A nanobody against a DUF4376 domain-containing protein

Target, a DUF4376 domain-containing protein from Alphaproteobacteria: MIDFAQDPEFRRRRDHDAVNAERTRRLEAGSIFTVPGYGDVALQARLQDMVTLSGLLDGAQARIAAGDVTTIKRFRDRDNTDHLLTPPQIAQMVQIGTAWVEAVYNASWDIKKLDPVPADFTDDGHWPPVR

Starting nanobody, numbered sequentially along the chain: QVQLQESGGGLVQPGGSLRLSCAASGSISSINIMGWYRQTPGNQRELVATISDDGGTLYADSLKGRFTISRENAENTVYLQMNSLKPEDTAIYYCKYLSADPPNKLSSYWGQGTQVTVSS

Backbone model:
Amino acid sequence: MIDFAQDPEFRRRRDHDAVNAERTRRLEAGSIFTVPGYGDVALQARLQDMVTLSGLLDGAQARIAAGDVTTIKRFRDRDNTDHLLTPPQIAQMVQIGTAWVEAVYNASWDIKKLDPVPADFTDDGHWPPVR
Amino acid sequence: QVQLQESGGGLVQPGGSLRLSCAASGSISSINIMGWYRQTPGNQRELVATISDDGGTLYADSLKGRFTISRENAENTVYLQMNSLKPEDTAIYYCKYLSADPPNKLSSYWGQGTQVTVSS
Repeated sequence: MIDFAQDPEFRRRRDHDAVNAERTRRLEAGSIFTVPGYGDVALQARLQDMVTLSGLLDGAQARIAAGDVTTIKRFRDRDNTDHLLTPPQIAQMVQIGTAWVEAVYNASWDIKKLDPVPADFTDDGHWPPVR
Repeated sequence: QVQLQESGGGLVQPGGSLRLSCAASGSISSINIMGWYRQTPGNQRELVATISDDGGTLYADSLKGRFTISRENAENTVYLQMNSLKPEDTAIYYCKYLSADPPNKLSSYWGQGTQVTVSS
């Protein structure tokens, strides 16, 4: 009987899948971000969160383009805390969260470049810090 | 910059099917979400379906089971298969491309829209 766990290509595919799963777990857990001029907001990056945040950004940019930088919009964050944000604050919040998403992806790609994938790839030292 | 080319709209009888396509070109991001929205006169654009670069999908609850989103990453093309079409599905359907790539930028790109008309 062939033990697929001994095949190097099988192990590499398994390890890359494990890194992807860890990336997803971290994106869905999210982090806390300080929005300049406002305060802390807890965000997470499931697909539905990215869709919601993109819609908020689109609306905020339209208001800014129309000269409205003051109309308050309610946003309920990861922890079910309500925030009252101006269009510039919404735009900053979304861009700060996106920068973190990118950093998490880059960490996962850097880990997958290693051969073998480090046994300790789930240690926080391989990933962007979270609050 | 991303350019979107939509196709596949048209006139169809109730119960019929259409397949919408949207091809993205230009500065294609590694992390992206593509999707379809629709709009009727006097209303806001509403989500129909989205699909991420790694295949995760999200549908508007009212459209589950009738519409299927898929994508071909080699050609940066998203498809919307619309089955069992009803007159209330009549709308302009817009493709959206959402880039989540560096540096620190979430950018939205919209197609020009394609008309879907469901009428006997």

All structures and binding outcomes here were predicted by computation, and none was measured in an assay.

1. Ile31Thr + Leu58Val was predicted to bind far worse than the starting design, which remained the running best. In CDR1, Ile31 had rested against the target's Tyr105 and Trp109, while Leu58 in CDR2 had covered its Leu47, Gln48 and Val51. Both swaps removed hydrophobic surface, a plausible cost, but the variant could not be placed reliably on the target.

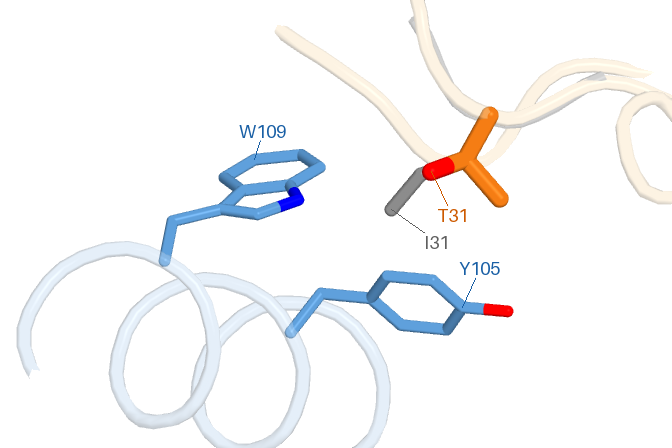
Ile31Thr is overlaid on the earlier pose near target Tyr105 and Trp109, with the old side chain gray, the new one orange and target residues blue. The close-ups each come from a single predicted structure, whose polar contacts are dashed; the text follows the consensus of the predictions, so the two can differ.

2. Ala100Ile + Pro102Gly, both in CDR3, was predicted to bind far better and became the running best. Ala100 had only grazed the target's Thr98, whereas the larger isoleucine packed against its Met50. Gly102 gave up proline's contact with target Glu102, and binder Asp101 came close to that like-charged residue. Added hydrophobic contact and a more flexible loop may have outweighed the repulsion, though neither swap was tested alone.

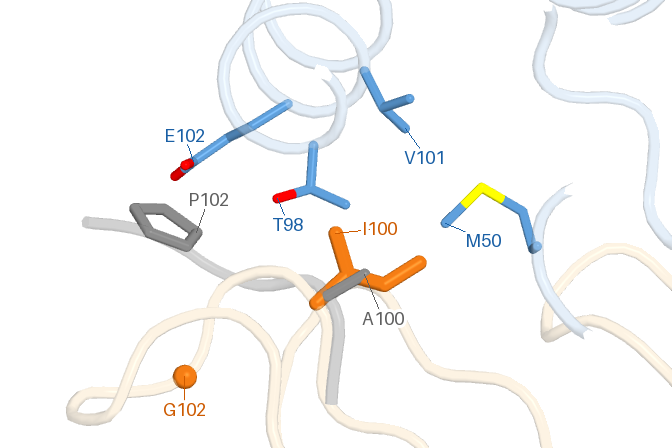
Ala100Ile + Pro102Gly is shown with target Met50, Thr98, Val101 and Glu102.

3. Ile31Val + Ser52Phe + Asp53Gly + Asp54Gly was predicted to be highly damaging and was dropped. Phe52 gained packing on the target's Leu47, Met50 and Tyr105, but binder Ile100 lost its hold on Met50. Val31 no longer reached target Glu102, Gly53 lost a faint touch on Tyr105, and Gly54 abolished a salt bridge to target Arg23. The new ring apparently could not make up for these losses.

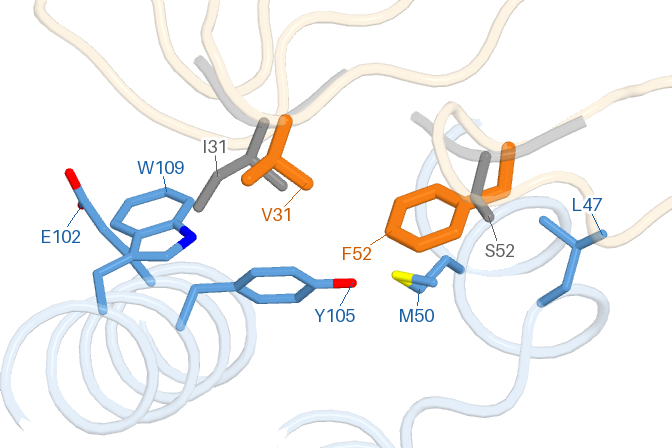
Ile31Val and Ser52Phe are shown with target Leu47, Met50, Glu102, Tyr105 and Trp109.

4. Ser30Arg + Asn104Gly was predicted to stabilize the complex, giving a new running best. Arg30 lay against the target's Trp109, as serine had. Asn104 had made no lasting contact, while glycine brushed target Gln95, Thr98, Ala99 and Glu102. Binder Ile100 traded target Met50 for Thr98, Leu106 packed on target Val94, and Asp101 left Glu102. The loop may have settled more comfortably with that repulsion relieved, although arginine could share the credit.

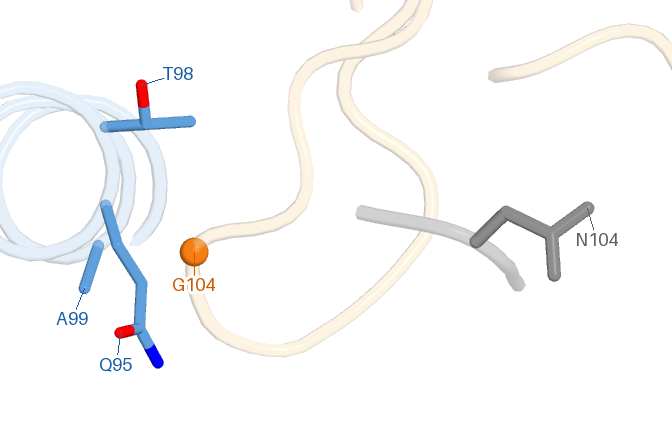
Asn104Gly is shown near target Gln95, Thr98 and Ala99, with the old binder overlaid on the new pose.

5. With Gly56Asn + Gly102Gln, predicted binding was essentially unchanged, and the running best stayed. Asn56 grazed the target's Thr24 as well as Leu47, and Gln102 touched its Glu102 as lightly as glycine had. Hydrogen bonds appeared from binder Asp53 to target Tyr105 and from the CDR3 backbone to target Gln95 and Thr98, without evident benefit. Polar groups on a surface often just exchange bonds to water for bonds to protein.

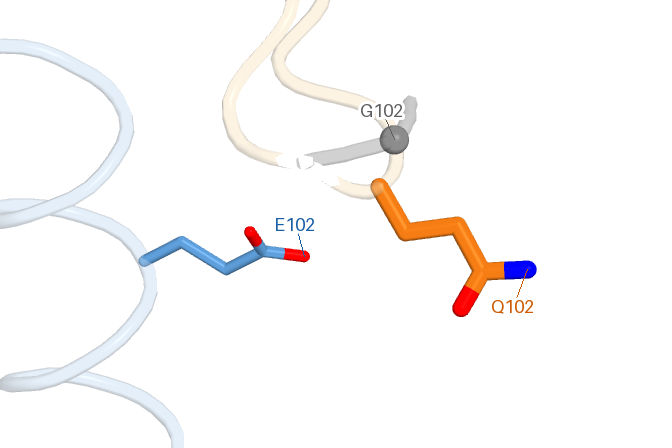
Gly102Gln is shown beside target Glu102.

6. Arg30Ser + Asp53Ser + Leu58Asn + Pro103Arg was predicted to bind far worse and was discarded. Leu58 had packed on the target's Leu47 and Gln48, but polar asparagine only skimmed Leu47. Ser30 kept target Trp109, Ser53 made no stable contact, and Arg103 formed a backbone hydrogen bond to target Gln95. Binder Lys96 lost its hydrogen bond to target Ser54. The lost leucine packing was a likely contributor.

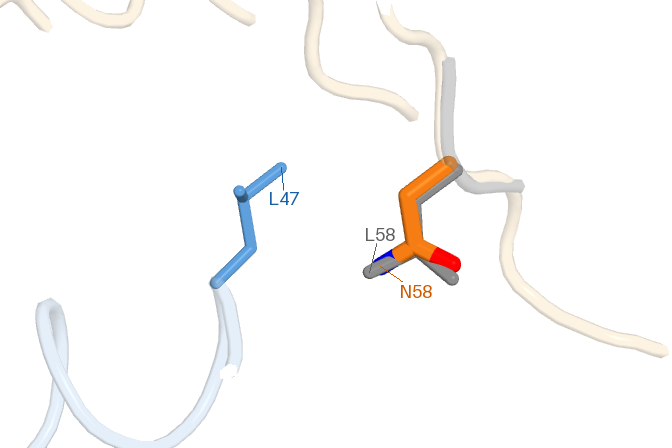
Leu58Asn is shown near target Leu47, with the old binder overlaid on the new pose.

7. Asp53Ser + Gly102Ser was predicted to be tolerated, without displacing the running best. Ser53 gave up a slight contact with the target's Tyr105, which binder Asp54 now engaged through packing and a hydrogen bond. Ser102 made a backbone hydrogen bond to target Glu102, and Lys96 formed a salt bridge with target Asp58. This suggested that Asp53Ser had not been the main problem in step 6.

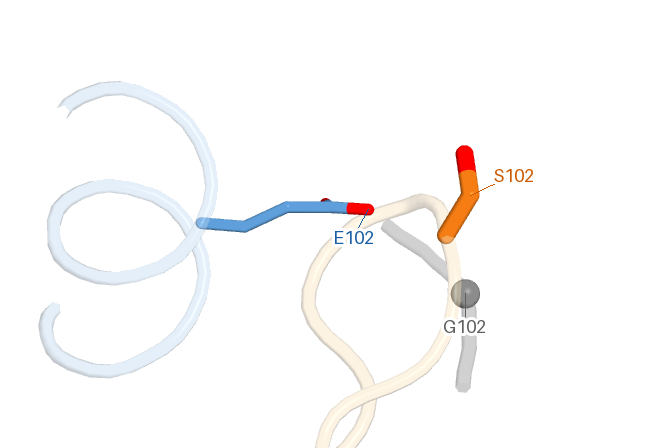
Gly102Ser is shown beside target Glu102.

8. Thr57Asn + Ile100Phe made little difference to predicted binding and was not kept. Asn57, like threonine, merely brushed the target's Leu47. Ile100 had packed on target Thr98, Val101 and Glu102, and phenylalanine exchanged the last of these for Met50. Binder Thr50 gained packing on target Leu47 and Val51, while Leu106 lost target Val94. Position 100 seemed to accept either a branched or an aromatic hydrophobic side chain.

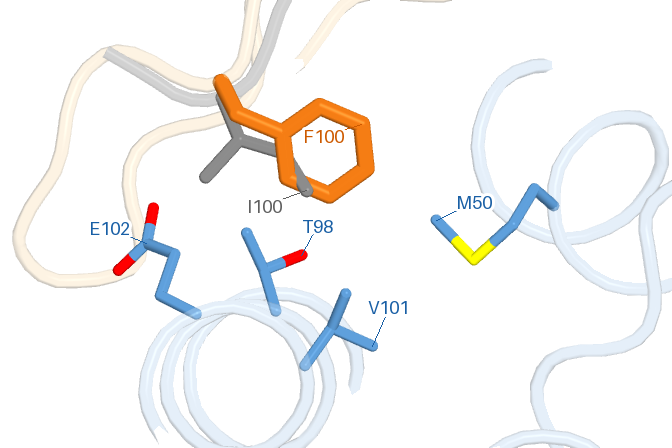
Ile100Phe is shown with target Met50, Thr98, Val101 and Glu102.

9. Leu98Phe + Gly104Arg + Lys105Val + Leu106Phe was predicted to destabilize the complex, so the running best held. Phe98 added the target's Met50 to its Ser54 contact. Phe106 kept target Leu57 and Val94 and gained Gln95 and Thr98, but left Ser54. Arg104 and Val105 lost their predecessors' light contacts. Bulkier side chains may have hindered the loop's close fit, though no single swap could be blamed.

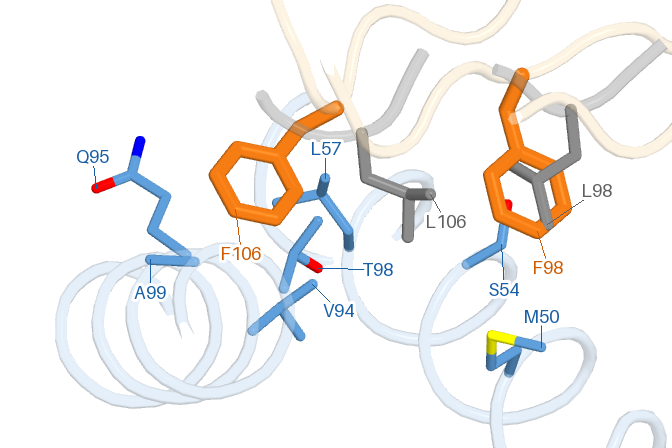
Leu98Phe and Leu106Phe are shown with target Met50, Ser54, Leu57, Val94, Gln95, Thr98 and Ala99.

10. For Ile31Leu + Ile51Leu + Thr57Asn + Leu58Thr, the prediction was much worse binding, and none was retained. Leu31 kept the target's Tyr105 and Trp109 but lost Glu102. Position 51 stayed out of contact, and Asn57 still grazed target Leu47. Thr58 only skimmed target Leu47 and Gln48, where leucine had packed, again suggesting that this patch suited a larger nonpolar residue.

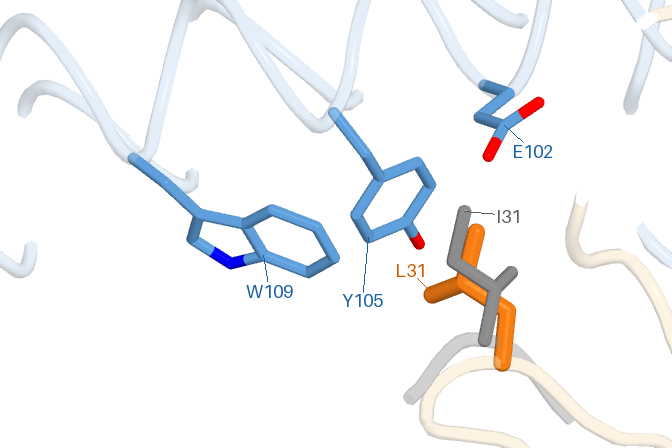
Ile31Leu is shown with target Glu102, Tyr105 and Trp109.

11. Arg30Asn + Ser108Asp was predicted to destabilize the complex severely and was set aside. Asn30 still lay against the target's Trp109. In CDR3, however, Ser108 had hydrogen-bonded to target Asp58, and aspartate replaced that bond with a negative charge close to another. Repulsion was the likeliest explanation, although losing Arg30 may also have mattered.

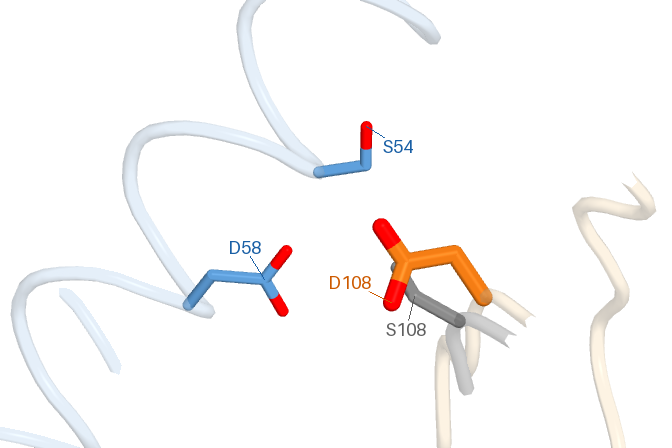
Ser108Asp is shown with target Ser54 and Asp58.

12. Arg30Trp + Thr50Tyr + Leu58Ser + Lys105Tyr was predicted to be very damaging, leaving the running best in place. Trp30 kept the contact with target Trp109, and the binder's new Tyr105 touched target Thr98 as faintly as lysine had. Tyr50 packed on target Leu47 and Val51, which threonine had grazed, while Ser58 kept Leu47 but lost target Gln48. Aromatic bulk did not rescue a design lacking Leu58.

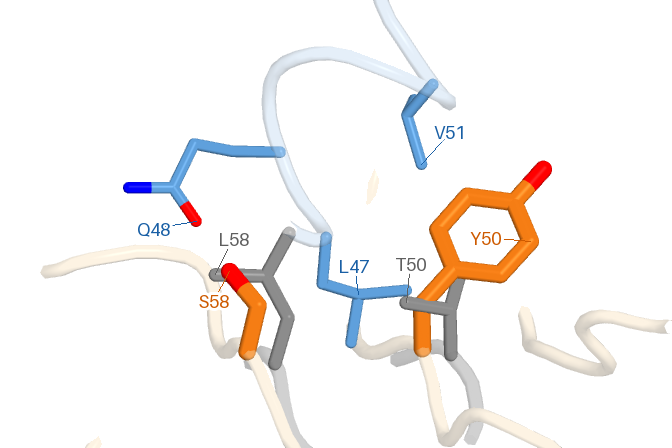
Thr50Tyr and Leu58Ser are shown with target Leu47, Gln48 and Val51.

13. Ile31Phe + Gly102Asp was predicted to be roughly neutral and was not adopted. Phe31 packed on the target's Tyr105, losing Glu102 and Trp109. Asp102 made a backbone hydrogen bond to target Glu102 despite their like charges. New backbone bonds to target Gln95 and Thr98, and a salt bridge from binder Lys96 to target Asp58, may have compensated. Losing position 31's Glu102 contact thus seemed insufficient to explain steps 3 and 10.

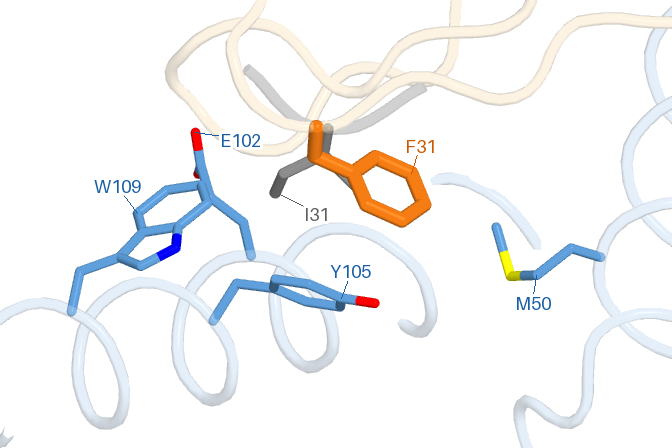
Ile31Phe is shown with target Met50, Glu102, Tyr105 and Trp109.

14. Leu98Lys + Lys105Arg was predicted to bind far worse and went no further. Leu98 had packed on the target's Ser54, and Lys105 had just brushed its Thr98. The variant had no dependable pose, so its contacts offered no explanation. Burying a charge in place of leucine seemed a more probable cause than exchanging one basic residue for another.

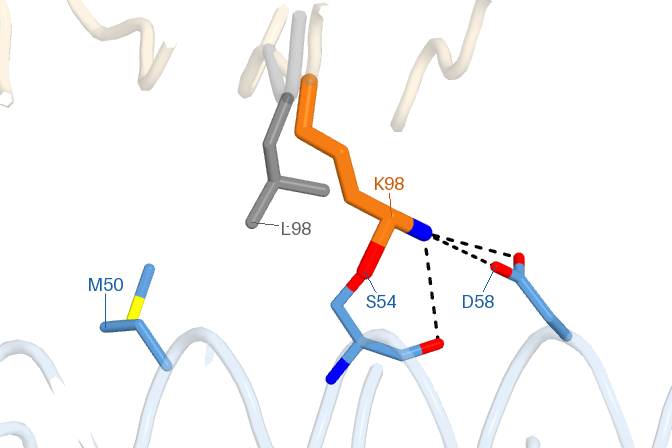
Leu98Lys is shown with target Met50, Ser54 and Asp58.

15. Worse binding was predicted for Ile31Val + Ser52Gly + Leu58Ile + Ser108Gly, which was rejected. Ile58 preserved packing on the target's Leu47 and Gln48, and Gly52 still grazed Leu47. Val31 lost target Glu102, Gly108 lost the hydrogen bond to target Asp58, and binder Asp54 lost its salt bridge to target Arg23. Those missing polar links may have contributed, even though binder Lys96 gained a salt bridge to Asp58.

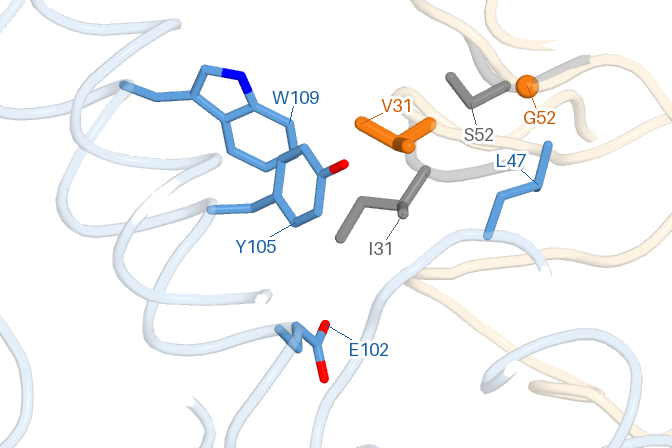
Ile31Val and Ser52Gly are shown with target Leu47, Glu102, Tyr105 and Trp109.

16. Ser52Gly + Leu106Ile was predicted to be damaging, and the running best stood. Ile106 kept the target's Leu57 and Val94 but traded Ser54 for Thr98. Gly52 brushed target Leu47 as serine had, yet the salt bridge from binder Asp54 to target Arg23 disappeared again. Because both Ser52Gly variants lost it, serine may have helped hold CDR2 in shape.

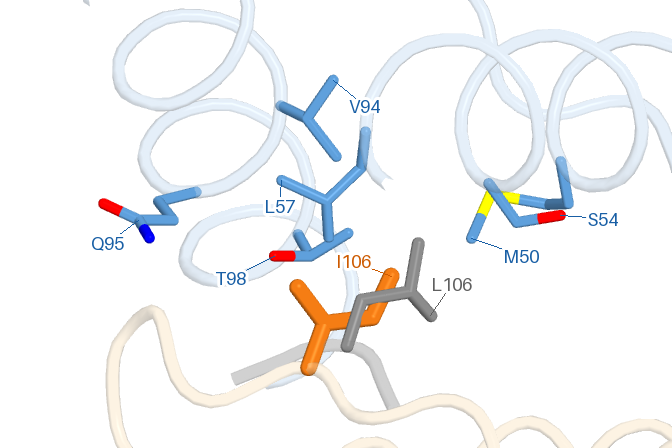
Leu106Ile is shown with target Met50, Ser54, Leu57, Val94, Gln95 and Thr98.

17. Asp54Glu + Leu98Ile + Pro103Arg + Lys105Arg was predicted to be advantageous and became the running best. The longer Glu54 kept the salt bridge to target Arg23 and also packed on target Tyr105, a plausible but unisolated source of the gain. Ile98 still packed on target Ser54, Arg103 made no stable contact, and Arg105 grazed target Gln95 and Thr98. Binder Lys96 formed a salt bridge with target Asp58, and Gly104 a backbone bond to Thr98. Accepting Arg105 here strengthened the case against Leu98Lys in step 14.

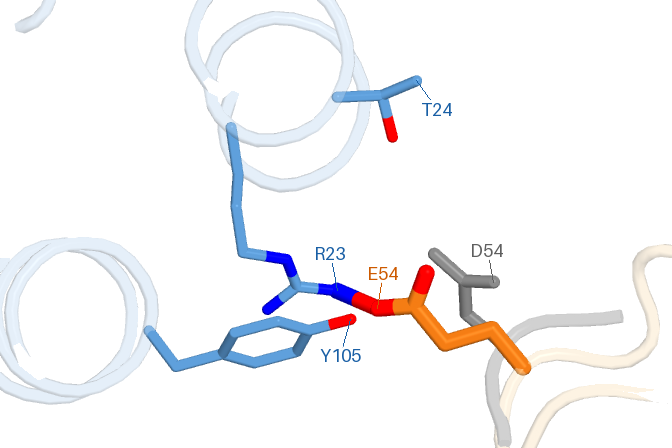
Asp54Glu is shown with target Arg23, Thr24 and Tyr105.

18. Thr50Lys + Leu106Asn was predicted to bind far worse and was not carried forward. Lys50 kept threonine's packing on the target's Val51. Leu106 had packed on target Ser54, Leu57 and Thr98, with a backbone hydrogen bond to Gln95, whereas asparagine only brushed target Gln61. Hydrogen bonds from binder Lys96 and Gly104 also vanished, suggesting that CDR3 had lost a hydrophobic anchor, though Lys50 may have added to the harm.

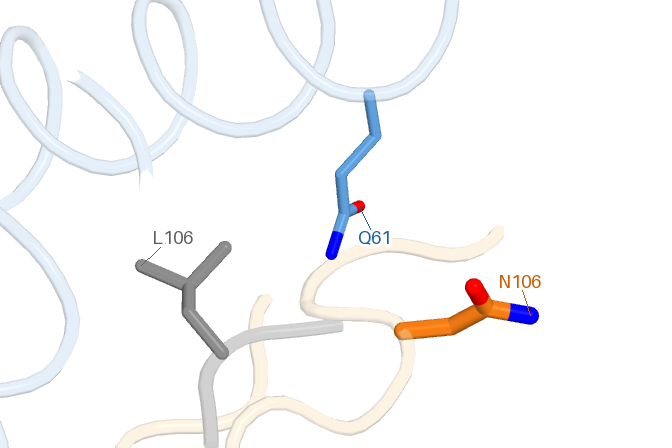
Leu106Asn is shown near target Gln61, with the old binder overlaid on the new pose.

The best design overall came from step 17 and carried Ser30Arg + Asp54Glu + Leu98Ile + Ala100Ile + Pro102Gly + Pro103Arg + Asn104Gly + Lys105Arg. It was predicted to bind far better than the start, with a confidently modelled interface.

Final nanobody: QVQLQESGGGLVQPGGSLRLSCAASGSISRINIMGWYRQTPGNQRELVATISDEGGTLYADSLKGRFTISRENAENTVYLQMNSLKPEDTAIYYCKYISIDGRGRLSSYWGQGTQVTVSS

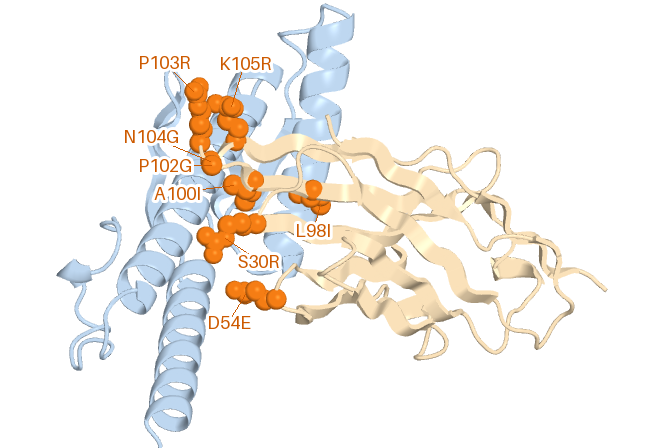
The final complex is shown with the target pale blue, the binder pale orange and side chains that differ from the start as orange spheres.

The predictions favored a binder that laid nonpolar side chains along the target's helices. Binder Ile31 met target Tyr105 and Trp109, with Arg30 also on Trp109, while Ile33 covered target Leu47 and Met50 and Leu58 covered Leu47 and Gln48. In CDR3, they favored leucine or isoleucine at 98 against target Ser54, isoleucine or phenylalanine at 100 against target Thr98 and Val101, and leucine at 106 against target Ser54 and Leu57. Glycine at 104 let the backbone approach target Thr98 and Ala99, whereas position 102 accepted varied residues in place of glycine.

The favored polar partners were an acidic residue at binder position 54 for target Arg23, and Lys96 and Ser108 for target Ser54 and Asp58. Since swaps were always combined, the warnings are inferences: the predictions disfavored small or polar residues at binder position 58, asparagine at 106, lysine at 98, glycine at 52, and a negative charge at 108 facing the target's Asp58.